The starting design was a 63-residue minibinder set against a HIRAN domain-containing protein from Microbacteriaceae, with its first and third helices facing the target.

Target sequence: MWPFKRRRAASSVPVGAVDLRGLESTRVRVKGTAHYVAQELRESMGGPVYVLRREPGNPHDGWALAVWWGEQRVGYVSAAKAAALSPLLDRVGDTFVVSGMGAYTNSTRLWVDLPKVPALRAFVGSRSVGGSSTF

Starting binder sequence: EPEYSEEGFEELDDKMPELRKLARKKGPKTEEEVREILAEVFGREPAYDQMDTFYQIVKKMNA

Modelled complex:
Amino acid sequence: MWPFKRRRAASSVPVGAVDLRGLESTRVRVKGTAHYVAQELRESMGGPVYVLRREPGNPHDGWALAVWWGEQRVGYVSAAKAAALSPLLDRVGDTFVVSGMGAYTNSTRLWVDLPKVPALRAFVGSRSVGGSSTF
Amino acid sequence: EPEYSEEGFEELDDKMPELRKLARKKGPKTEEEVREILAEVFGREPAYDQMDTFYQIVKKMNA
């Protein structure tokens, strides 16, 4: 396995995405990966950087927060976490960059570092200074 | 500010299908009605962060 084959994860960060990697965070498991990632690819999927995308039109959950690695949807943030974070995220954008951990030998789990609610609230407040200031 | 704990989120996620089903049936509109649903499902009073989080879910279901 050649580590330099993973450089694409950094180059696949969308232009204009809001970078959350500096915020105090907790590492959580990506939900639903068995549905979105082919079994034979799961040990090579994921890496240190993921993109979160808001799905306000999701028919099952209006707070849905999808997890992408490169051009592939690999799962979702849990419903409770999405409900806590997405209202704040909607105030600053629809596409976000987070760190995480990919699959490797003996593990097919994917992990993302989600900002803790107080840290995200502070971040959103600092970017909204020109409007109504709320902390 | 409400304290948000990972254990609180996990408990919500574990009960989320039941919570959504009961919310659709009862149509809660106020924080007190949301608290009552959570208390019924948990068998105890919910933590404030759990109430705040599920209230967001209920508001979205009603939108």

The centre of the site was an alanine-rich target helix bearing A79, A80, K81, A83 and A84. From the binder's helix 1, F9, L12 and M16 lay against it, while D13 hydrogen-bonded near its beginning. From helix 3, T53 and I57 met target A80 and A83, and Q56 and K60 reached the loop carrying target W63. Around the rim, binder E6 and R20 formed salt bridges with target K81 and D61, respectively, and binder Y4 rested on target V117.

All structures and binding outcomes described here were computed, not measured. Each design was compared with the parent sequence, meaning the best one found up to that point.

## Design 1: E1L, E6K and L12R

Together, E1L, E6K and L12R probably left the binder holding the target far less tightly. In the parent, E1 had no lasting contact, E6 lay against target T26 and paired with K81, and L12 covered target A80. The variant could not be docked with confidence. A lysine at position 6 would face a like charge, and an arginine at 12 would bring charge onto a nonpolar patch, but the effects could not be separated.

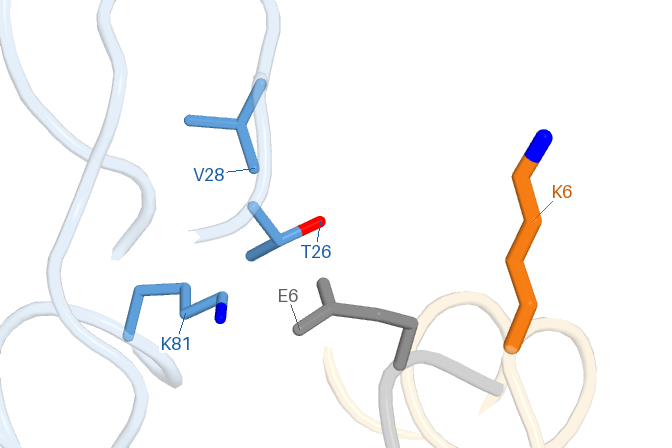
E6K near target T26, V28 and K81, with the variant laid onto the parent's pose, the old side chain in gray, the new one in orange and target residues in blue. Dashes in these pictures mark polar contacts in a single prediction; some don't hold up in repeat predictions, and the text doesn't count them.

## Design 2: K15N

Predicted binding deteriorated after K15N. Neither side chain at this helix 1 position made steady contact with the target, so the interface offered no explanation. Asparagine is a poorer helix former than lysine and may have unsettled the helix that presented L12, D13 and M16.

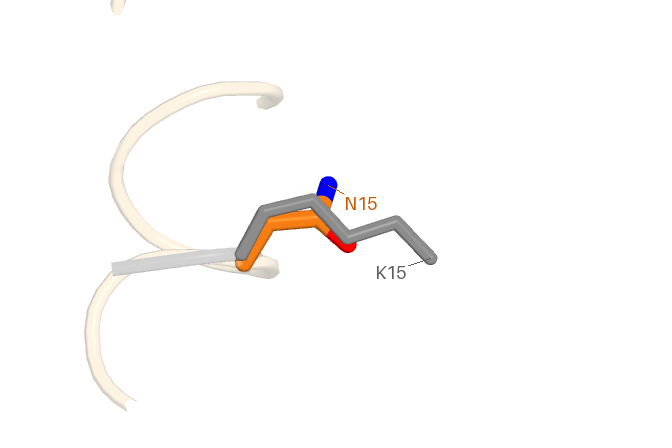
K15N, with no target residue close enough to be drawn.

## Design 3: E31R

E31R was likely beneficial for binding, and it was carried into the parent sequence. The position lay in helix 2, and neither glutamate nor arginine engaged the target. The charge reversal may have acted through the binder's own stability or through longer-range electrostatics, but no contact accounted for it.

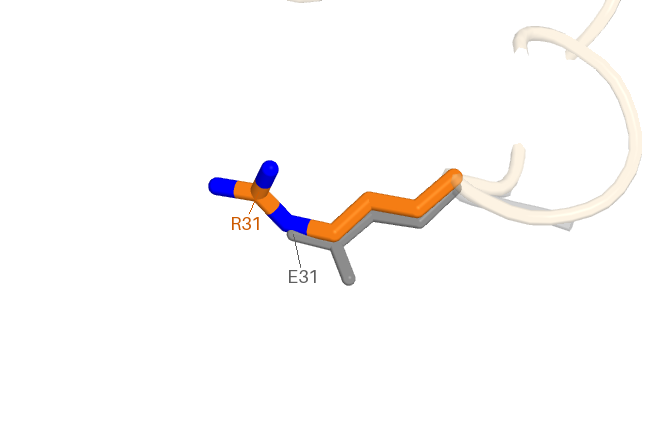
E31R, with no target residue near enough to show.

## Design 4: F9L

Introducing F9L sharply decreased the predicted affinity. The phenylalanine in helix 1 had spanned target A80, K81 and A84, whereas leucine kept K81 and A84 but lost A80. Alanines leave a shallow surface on a helix, and a broad aromatic ring presumably covered it better than a smaller, branched side chain.

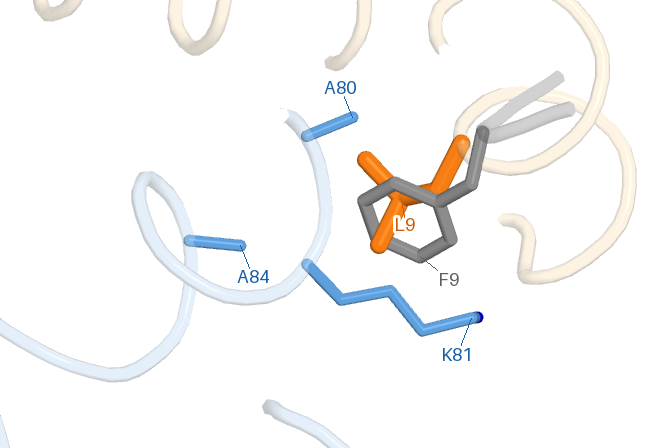
F9L beside target A80, K81 and A84.

## Design 5: G27K

With G27K, the binder probably held the target about as tightly as before, and the mutation was not kept. This loop position stayed clear of the target as either glycine or lysine, which fitted the lack of effect.

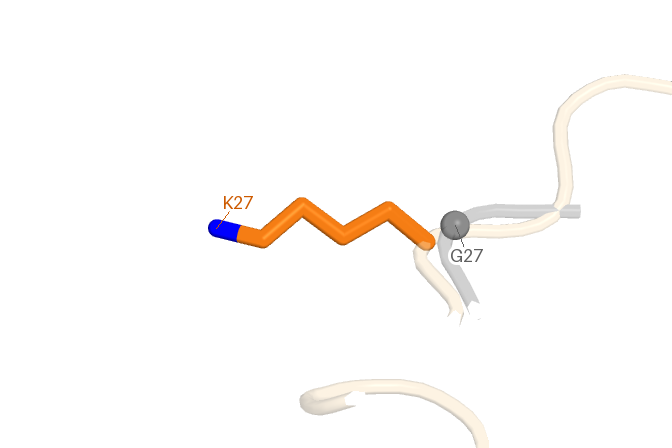
G27K, with no target residue within drawing distance.

## Design 6: F9H, R20F and K60E

Modelled binding deteriorated severely after F9H, R20F and K60E, and no reliable pose emerged. Histidine put a smaller, more polar ring where F9 had covered the target helix. R20F removed the charge that paired with target D61, and K60E placed an acid against target G62 and W63, next to that same aspartate. Any of these could have contributed.

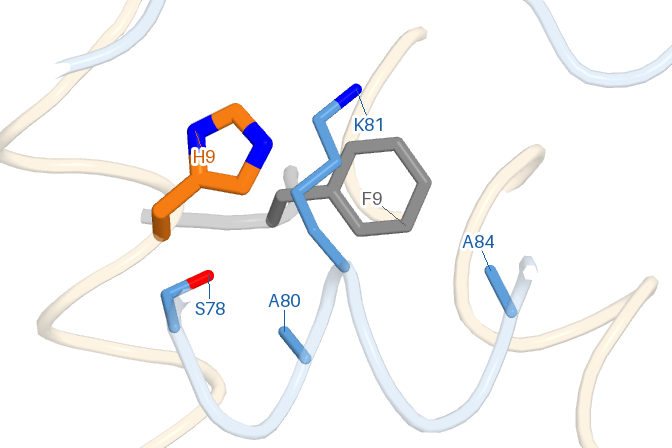
F9H with target S78, A80, K81 and A84.

## Design 7: D13G

D13G was likely highly detrimental to binding. The aspartate in helix 1 had hydrogen-bonded to target S78 and to the backbone of A79 and A80, while also resting against A80. The first turn of a helix exposes backbone NH groups, and a carboxylate is well suited to capping them. Glycine could offer none of this and may also have loosened the binder's helix. The variant had no dependable position on the target.

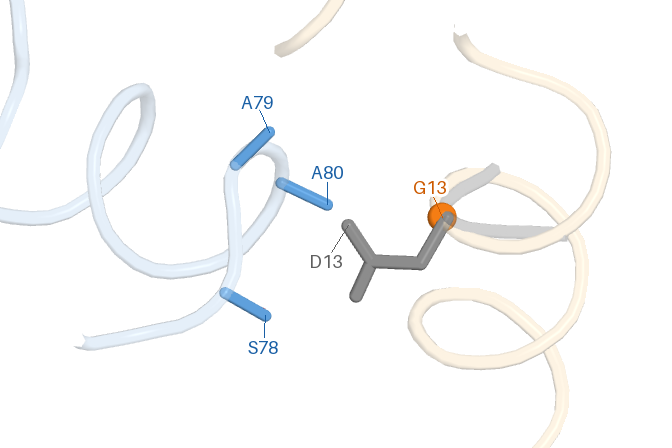
D13G, laid onto the parent's pose, by target S78, A79 and A80.

## Design 8: Y4F

Introducing Y4F greatly lowered the computed affinity. Both rings, carried on the binder's N-terminal loop, lay against target V117, so the contacts did not explain the loss. The only chemical difference was the hydroxyl, which may have helped to position the loop or suited a partly solvated edge.

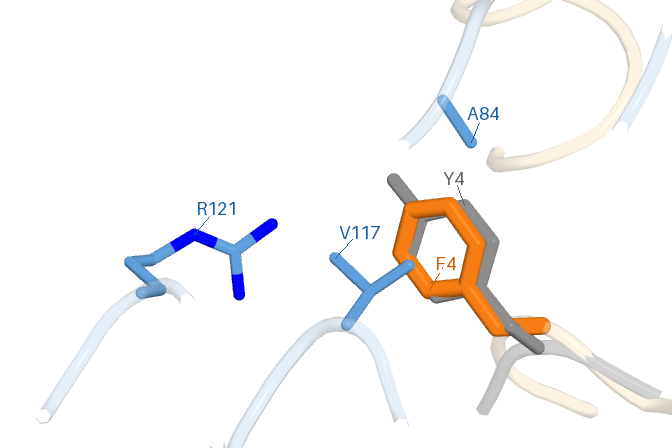
Y4F among target A84, V117 and R121.

## Design 9: E1Q, I37V and A63Q

E1Q, I37V and A63Q probably tightened binding, and all three entered the parent sequence. The new Q1 just grazed target R121, where the glutamate had made no steady contact. Position 37 in helix 2 and position 63 at the binder's C-terminus remained off the interface, while the unchanged binder Q56 picked up packing against target P87. These small shifts did not reveal which mutation was responsible.

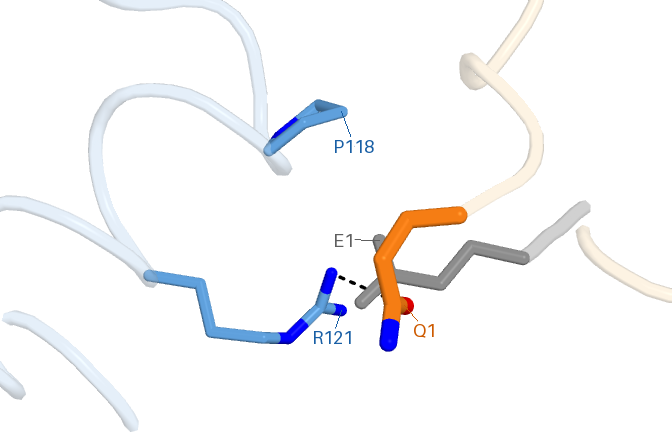
E1Q near target P118 and R121.

## Design 10: F9I

Predicted binding fell steeply after F9I. The ring that had covered target A80, K81 and A84 was gone, and the variant could not be placed reliably. Isoleucine is strongly hydrophobic but, like leucine, lacks a flat face, suggesting that this position needed shape and reach as well as nonpolar character.

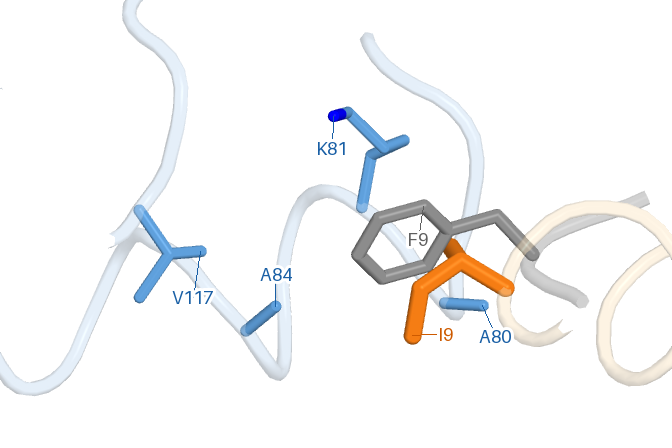
F9I with target A80, K81, A84 and V117.

## Design 11: F9M, Q56R and I57V

The combination of F9M, Q56R and I57V was likely very damaging to binding. Methionine kept target A80 but lost K81 and A84. In helix 3, R56 preserved the backbone hydrogen bond to target W63 but gave up P87, and the shorter V57 only brushed W63 and A83, where isoleucine had sat against A83. Binder E3 and Y4 gained contacts with target P118 and A84, respectively, apparently without making up for the thinner packing at the centre. No one mutation could be singled out.

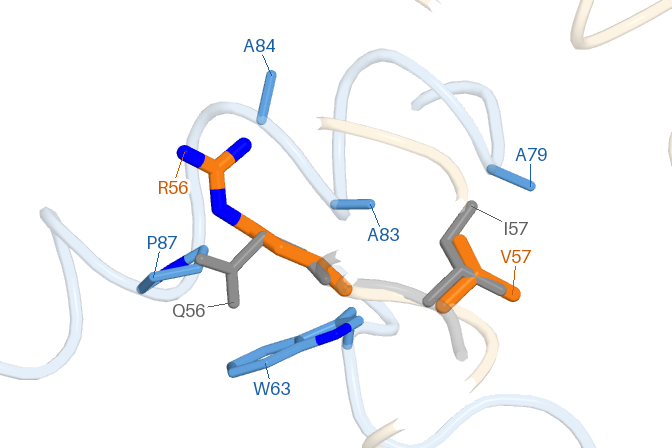
Q56R and I57V with target W63, A79, A83, A84 and P87.

## Design 12: L12K

Introducing L12K markedly decreased the expected affinity, and the model no longer settled on a trustworthy pose. Leucine had packed from helix 1 onto the methyl group of target A80. A polar end group would be costly to bury there, which may also have been part of the trouble with L12R in design 1.

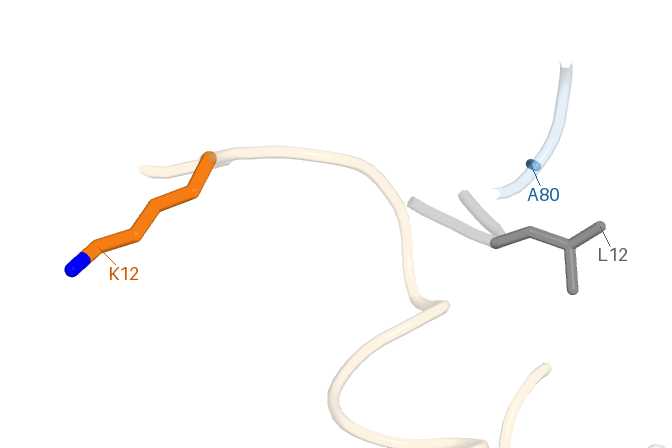
L12K beside target A80, with the variant superposed on the parent's pose.

## Design 13: T53I

T53I probably made the binder grip the target more tightly, and it was carried forward. Threonine in helix 3 had touched target A80, and isoleucine kept that contact while extending to A84. Exchanging a hydroxyl for a larger hydrocarbon group plausibly completed the nonpolar cover over the alanines that F9 also contacted.

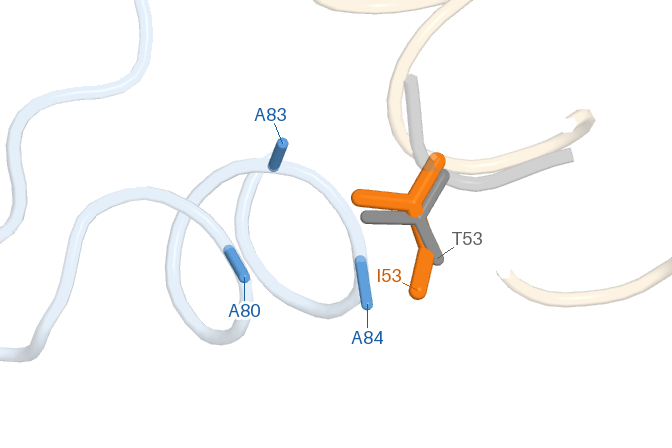
T53I against target A80, A83 and A84.

## Design 14: Q56L

Computed binding remained comparable after Q56L, so the parent kept its glutamine. By this stage Q56 packed against target W63 as well as hydrogen-bonding to it, and leucine did both. Because the bond came from the binder's backbone, the side-chain amide appeared dispensable.

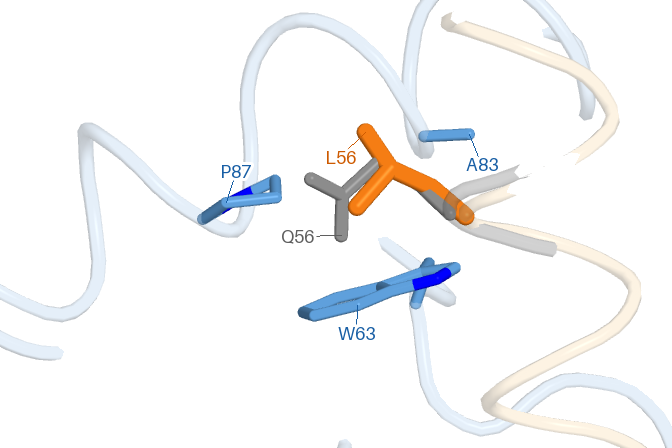
Q56L with target W63, A83 and P87.

## Design 15: Y4F, F9K and R20L

Y4F, F9K and R20L were together likely to be strongly detrimental, and they yielded no credible pose. Y4F had already been costly alone, F9K replaced the ring on the target's alanines with a charged chain beside K81, and R20L removed the partner of target D61. With the other two mutations present, the value of that salt bridge remained uncertain.

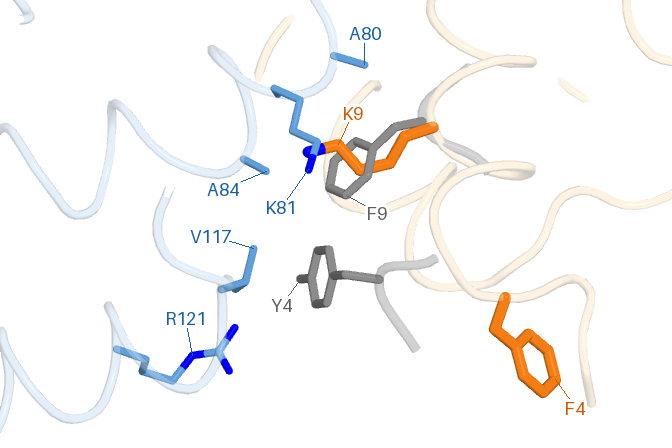
F9K and Y4F, laid onto the parent's pose, with target A80, K81, A84, V117 and R121.

## Design 16: E6W, L12Q and Q56E

Introducing E6W, L12Q and Q56E greatly reduced the predicted affinity and left the binder's placement unresolved. Tryptophan could not reproduce the salt bridge from E6 to target K81, glutamine put a polar group on target A80, and glutamate brought a charge against target W63. The change at position 12 echoed L12K, although its share of the loss was not isolated.

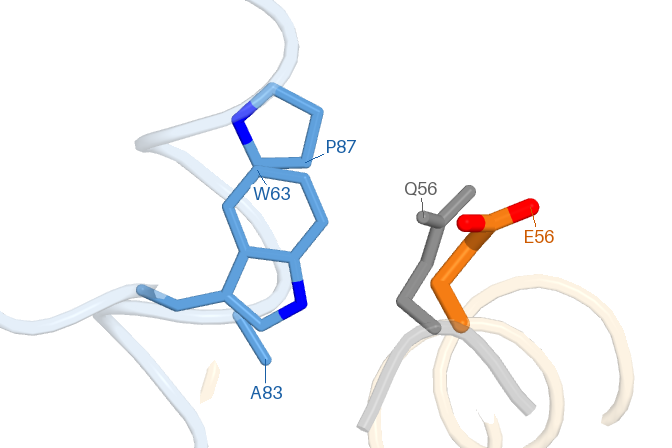
Q56E, superposed on the parent's pose, near target W63, A83 and P87.

## The final design and what the target favored

The best sequence was design 13, carrying E1Q, E31R, I37V, T53I and A63Q. It was predicted to bind far better than the starting design, with a confidently modelled interface.

Final binder sequence: QPEYSEEGFEELDDKMPELRKLARKKGPKTREEVREVLAEVFGREPAYDQMDIFYQIVKKMNQ

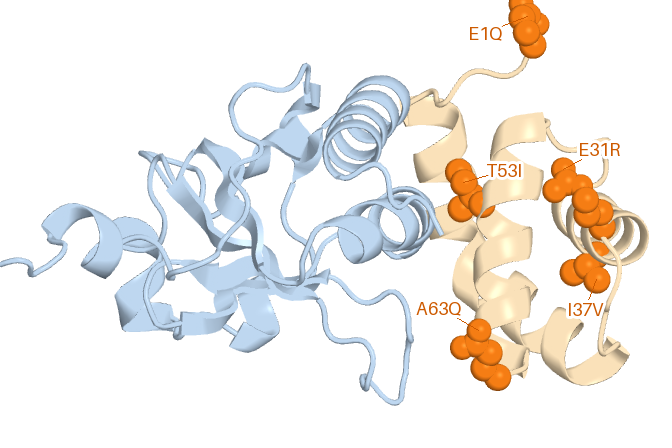
The whole final complex, with the target in pale blue, the binder in pale orange and the side chains that differ from the start as orange spheres.

The predictions favored close, nonpolar cover of the target's alanine-rich helix. That meant phenylalanine at binder position 9, leucine at 12 and isoleucine at 53, all meeting on target A80, with M16 on A79 and I57 on A83 alongside. They also favored aspartate at 13 to cap that helix and tyrosine at 4 against target V117. Position 56 accepted either glutamine or leuc­ine beside target W63. At the rim, binder E6, R20 and K60 were chemically sensible matches for target K81, D61 and the W63 loop, though none was tested alone. Away from the interface, lysine at 15 and arginine at 31 were preferred for reasons the contacts did not show.

The changes to avoid, on these predictions, were aliphatic substitutes for the ring at 9, charged or polar side chains over the alanine patch, loss of the aspartate at 13 and removal of the tyrosine hydroxyl at 4.